Side-chain replacements in a minibinder against SGF29

The target is the C-terminal domain of SAGA-associated factor 29kDa (SGF29) from Drosophila melanogaster.

Target sequence: GNYVAKVGDNVAALAKGIDEEENWILAEVVQFLHRQNKYDVIDIDEEQKDRHVLSKRKVIPLPLMRANPETDGHALFPKDTVVMALYPQTTCFYKAIVHRLPQTATEDYEVLFEDSSYTNGYAEPLPVAQRYVIAYRPTKKG

Starting binder: ETAEEKVRRILREHFTPEQYERIMSRMSERLFERLVALAGNPAHSLKGIESYIRYRASMILARQ

Folding the sequences together gives this model.
Amino acid sequence: GNYVAKVGDNVAALAKGIDEEENWILAEVVQFLHRQNKYDVIDIDEEQKDRHVLSKRKVIPLPLMRANPETDGHALFPKDTVVMALYPQTTCFYKAIVHRLPQTATEDYEVLFEDSSYTNGYAEPLPVAQRYVIAYRPTKKG
Amino acid sequence: ETAEEKVRRILREHFTPEQYERIMSRMSERLFERLVALAGNPAHSLKGIESYIRYRASMILARQ
């Protein structure tokens, strides 16, 4: 839509590496460049604060609030939905499916990350906080 | 294979020798230690950690 993420907001941003490999990464909005209609974002990593200037379609704002399953269940992705989820202990989002929904407002999702080295194509369940589970977007090279 | 050997193997498999040397010469000790810790965690799948390690290394190469 027309929503513009504000300076300081955390977002998922589609960054390109040296070999054109695309990665959805956790980033922070530095500014919105009105003339170019693009976001200027910075990787939130402590060691690698790389900047990226990206079109709106390459930036997904992260949820600001946790959904309570009892009152806000419609805001949660259903079981078996294909999503992007922040891989634990990293700052990158990868393709996964929802395995188990949070049972309270403070509980994480459990997701199954796609991994072709497993027989059924998915790794064992891992917990991911609600704000780090977002709608699926395909990437190049992986 | 140790976690450190695993990180180095992943990097050597995905980058040329010249790229590998540049990555290692510029990578901070703290970042390297984080990647080793990630690679040593048995809860993580190979593809998840491999993709992340490659991403972090590729950002070093993209600078300058």

Everything said here about structures and binding comes from computed predictions, not from measurement.

1. The first candidate makes K47D, Y55W and R63N in helix 4 of the starting binder, and predicted binding is far weaker. Originally, Lys47 touches target Asp115, Tyr55 lies against target Asn23, Ile25 and Cys92, and Arg63 forms a salt bridge with target Asp50. The altered binder cannot be placed reliably, so its contacts are unknown. Losing positive charge near these aspartates may hurt, but no single replacement can be blamed. The starting binder remains the template, the design on which the next candidate is built.

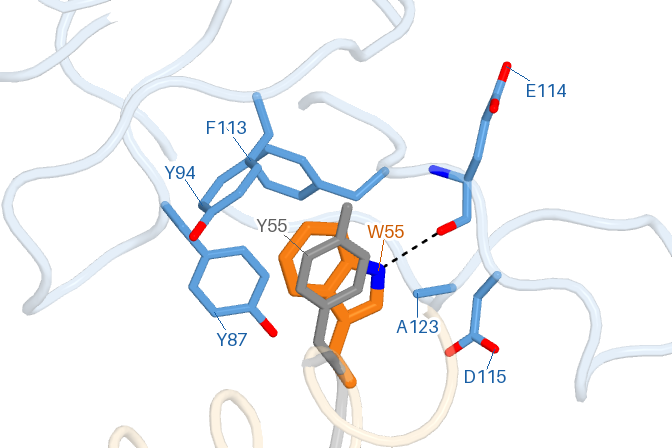
Y55W, with the old binder overlaid on the new pose, shows the old side chain in gray, the new in orange, and target residues including Tyr87, Tyr94 and Phe113 in blue. These views use one predicted model apiece and draw its polar contacts as dashes; some don't hold up in repeat predictions, and the text doesn't count them.

2. With S28H in a loop and S51M and R54N in helix 4, the candidate is superior by the score. His28 rests against target Glu47, where serine made a hydrogen bond, and Met51 keeps the contact with target Tyr94. Asn54 gives up a salt bridge to target Glu21, which now hydrogen-bonds to binder His14. Methionine may cover the aromatic ring better than serine, although its contribution is not isolated. All three replacements enter the template.

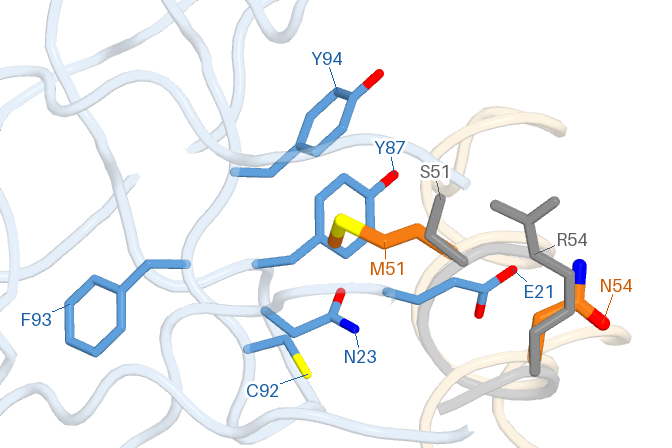
S51M and R54N are shown with target residues including Glu21, Asn23 and Tyr94.

3. H28N, in that same loop, leaves predicted binding about the same. Asparagine leans on target Glu47 as histidine does, suggesting that this contact needs no ring. The template keeps His28.

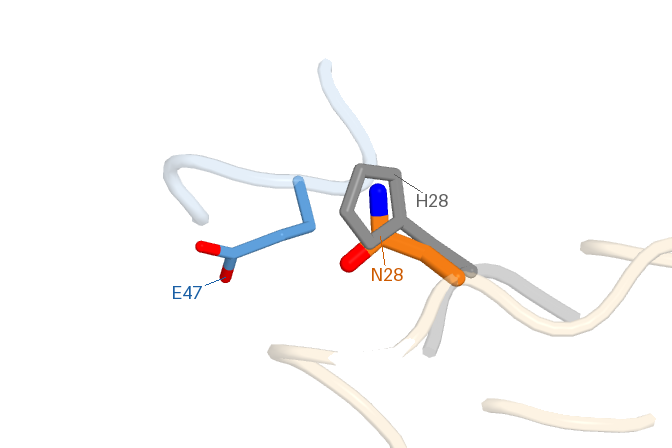
H28N appears beside target Glu47.

4. Next comes M59R in helix 4, and predicted binding is slightly stronger. Methionine simply lies against target Asp50. Arginine keeps that contact, adds a salt bridge to it, and hydrogen-bonds to the backbone of target Lys16. A long, positive side chain plausibly suits this acidic neighbor, while losses elsewhere, such as the bond from binder Tyr55 to target Asp43, may limit the gain. Arg59 is carried forward.

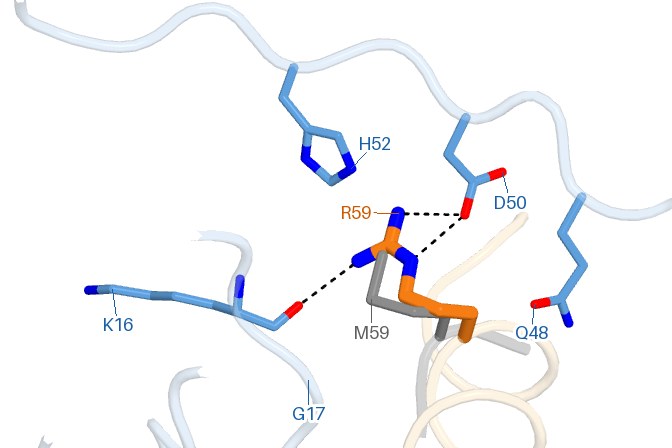
M59R is drawn with target residues including Lys16 and Asp50.

5. The helix 4 replacement Y55N is about level with the template by the score. Tyrosine spreads across target Ala15, Asn23, Ile25 and Cys92, whereas asparagine reaches only Asn23, to which it hydrogen-bonds. That bond, with new ones from the binder's backbone to target Gln48, may offset the lost packing. Tyr55 stays.

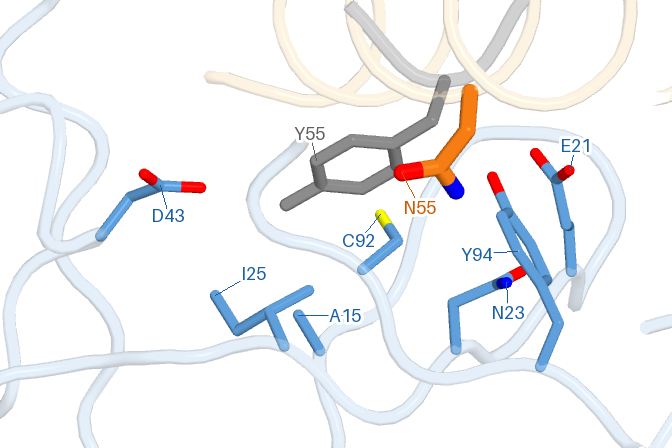
Y55N is shown among target residues including Ala15, Asn23, Ile25 and Cys92.

6. Combining F15V in a loop, L31Y in helix 3 and Y55N makes predicted binding far weaker. Val15 loses phenylalanine's contact with target Ile18. Leu31 sat against target Glu47 and Gln48, and the bulkier Tyr31 also reaches target Asp45. Asn55 now hydrogen-bonds to target Tyr94. Since Y55N alone is tolerated, the cost probably comes from the other replacements or from the combination. None is kept.

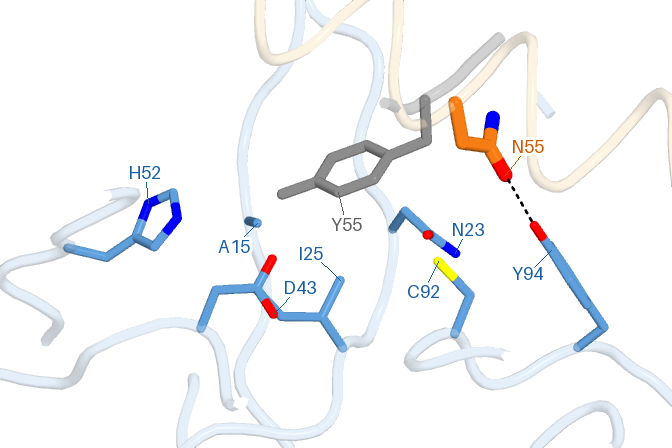
Y55N appears with target residues including Asn23 and Tyr94.

7. A candidate carrying L38S in helix 3, with Y52Q and R59S in helix 4, is far inferior by the score. In the template, Leu38 covers target Gln89 and Thr90, Tyr52 fits against target Thr90 and Cys92, and Arg59 pairs with target Asp50. No trustworthy arrangement emerges for the new complex. Removing packing surface and a charge pair together may leave too little to hold the binder in place. The template is unchanged.

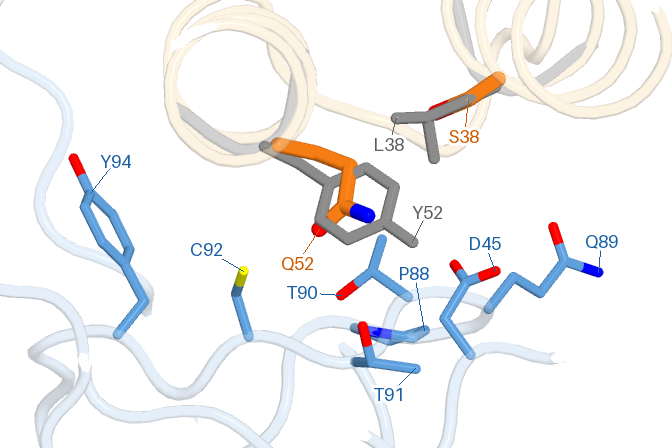
Y52Q and L38S are drawn with target residues including Gln89, Thr90 and Cys92.

8. When helix 4 receives G48H and M51H, predicted binding is stronger. Gly48 hardly reaches the target, but His48 settles against its aromatic Tyr87, Tyr94 and Phe113. His51 retains methionine's contact with target Tyr94 and adds hydrogen bonds to target Glu21, Asn23 and Tyr94. Either filling the space by the rings or adding polar bonds could explain the gain. Both histidines join the template.

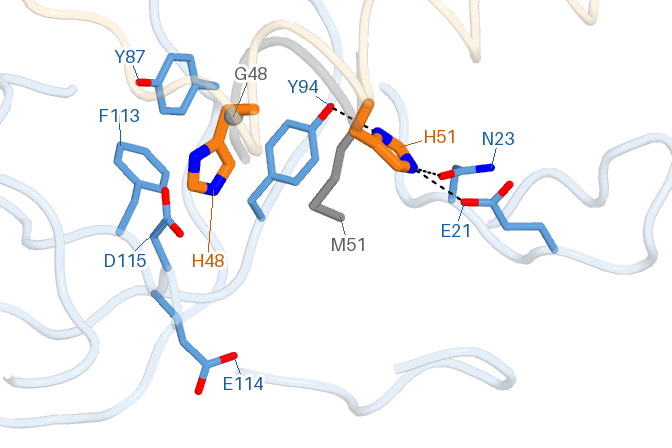
G48H and M51H are shown with target residues including Glu21, Asn23, Tyr87, Tyr94 and Phe113.

9. R34K in helix 3 and H48L in helix 4 give weaker predicted binding. Lys34 preserves the salt bridges to target Asp45 and Glu47, and Leu48 meets the same aromatic rings as histidine, so these contacts do not explain the drop. The template retains Arg34 and His48.

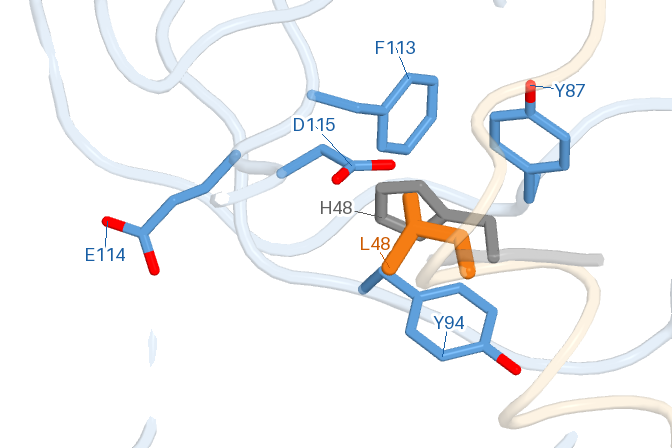
H48L appears with target residues including Tyr87, Tyr94 and Phe113.

10. After H51S in helix 4, predicted binding is essentially unchanged. Serine still touches and hydrogen-bonds to target Tyr94, but loses the bonds to target Glu21 and Asn23. Those bonds therefore seem dispensable, perhaps because water can satisfy the same groups. His51 remains in the template.

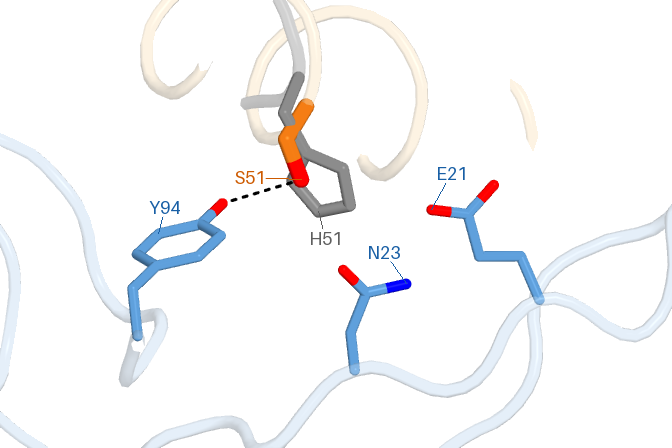
H51S is drawn beside target Glu21, Asn23 and Tyr94.

11. The pairing of R34L in helix 3 with K47I in helix 4 is comparable to the template by the score. Leu34 forfeits the salt bridges to target Asp45 and Glu47. Ile47 stays against target Asp115 but drops lysine's hydrogen bond to the backbone of target Glu114. Binder His48 takes over that bond and Arg59 pairs with target Asp43, which may compensate. Neither replacement is adopted.

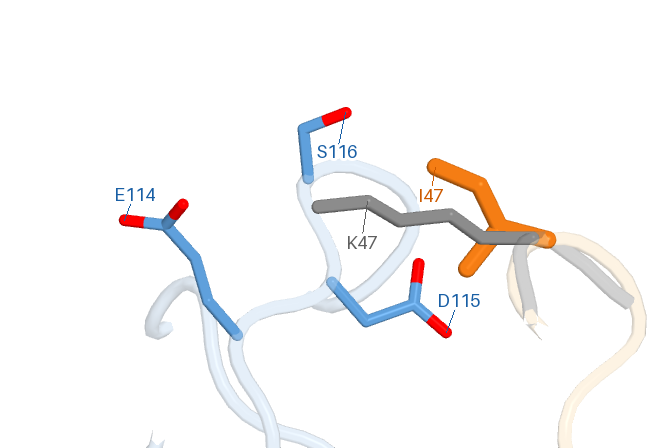
K47I is shown with target Glu114, Asp115 and Ser116.

12. On its own, R34Q in helix 3 makes little difference to predicted binding. Glutamine only grazes target Asp45, and arginine's salt bridges disappear. They apparently add little, or are offset as binder Arg59 again pairs with target Asp43. The template stands.

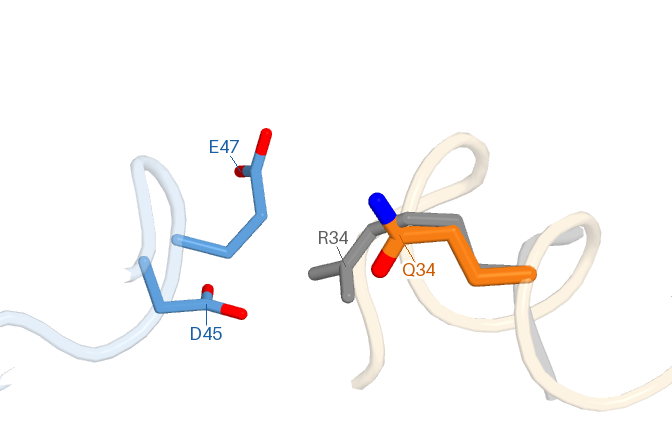
R34Q appears near target Asp45 and Glu47.

13. This candidate carries H28S in the loop, R34A in helix 3 and H51D in helix 4, and it roughly ties with the template by the score. Ser28 trades packing for a hydrogen bond to target Glu47, Ala34 makes no lasting contact, and Asp51 keeps only the packing against target Tyr94. This supports the inference that the charge pairs of Arg34 and the hydrogen bonds of His51 are optional. Nothing is carried forward.

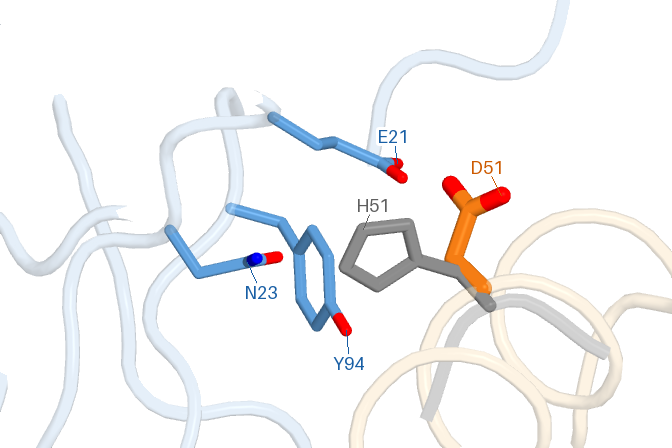
H51D is drawn with target Glu21, Asn23 and Tyr94.

14. With L38D in helix 3 and R56S in helix 4, the candidate is inferior by the score. Asp38 largely loses leucine's contact with target Gln89 and Thr90. Arg56 forms salt bridges with target Asp43 and Asp45 and hydrogen bonds with target Gln48 and Thr91, while Ser56 keeps only a bond from its backbone to that glutamine. Either loss could account for the result, and the template keeps both original residues.

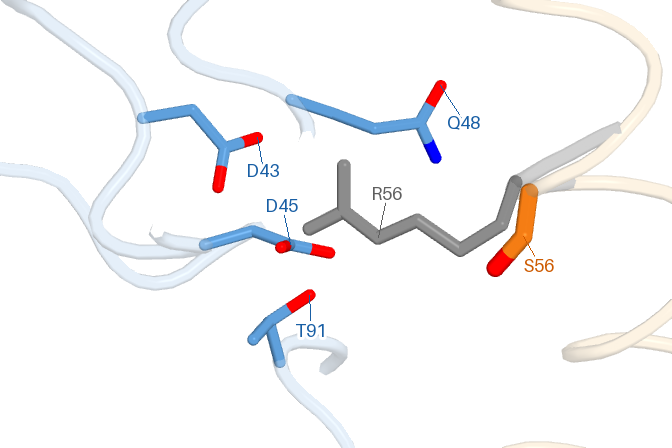
R56S is shown with target Asp43, Asp45, Gln48 and Thr91.

15. For H48P in helix 4, predicted binding holds about steady. Proline still lies against target Tyr87 and Tyr94, exchanges target Phe113 for Asp115, and gains a backbone hydrogen bond to Tyr94. Proline often disrupts helices, but its place near the start of this one may make it acceptable. His48 is retained.

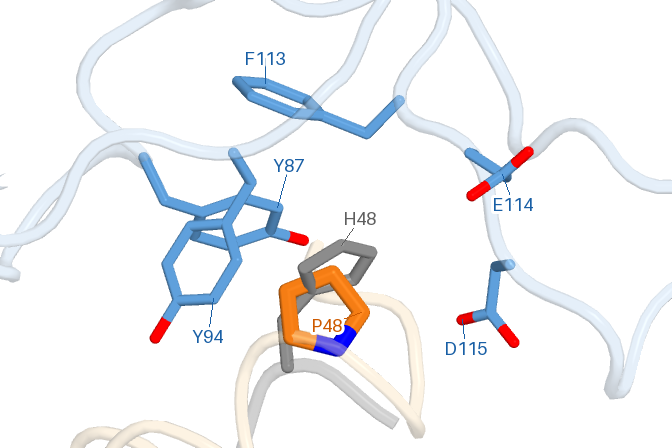
H48P appears with target residues including Tyr87, Tyr94, Phe113 and Asp115.

The best design overall is candidate 8, which differs from the start by S28H, G48H, S51H, R54N and M59R. Its predicted binding is far stronger than the starting binder's, and its interface is modelled with confidence.

Final binder: ETAEEKVRRILREHFTPEQYERIMSRMHERLFERLVALAGNPAHSLKHIEHYINYRASRILARQ

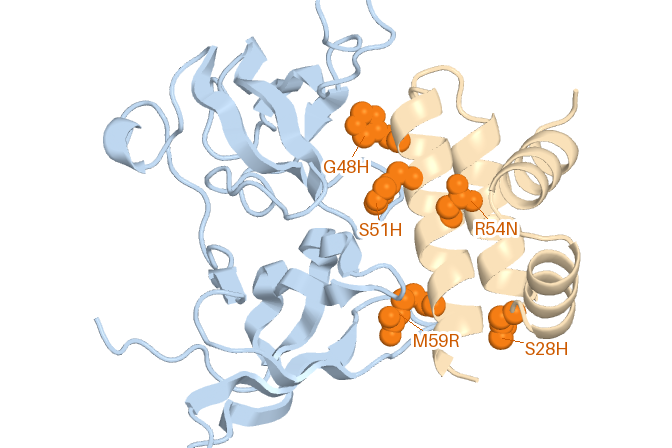
The whole final complex shows the target in pale blue and the binder in pale orange, with side chains that differ from the start as orange spheres.

The predictions favor an interface carried mainly by binder helix 4. At position 48, facing target Tyr87, Tyr94 and Phe113, they appear to prefer a compact ring, histidine or proline. Leucine there is suspect, since its companion replacement falls at the otherwise tolerant position 34, though it is never tried alone. Toward target Asp43, Asp45 and Asp50, they favor long, positive side chains: Arg59 brings a slight gain by itself, while the case for Arg56 and Arg63 rests on combined replacements. Similar joint evidence supports keeping the packing of Leu38 and Tyr52 along target Gln89 to Cys92.

Binder positions 28, 34 and 51 accept varied side chains, position 47 accepts isoleucine, and position 55 accepts asparagine as well as tyrosine. The predictions argue against combinations that strip positive charge near the target's aspartates, put small polar residues in place of Leu38 and other large contact residues, or shrink Phe15 while enlarging Leu31.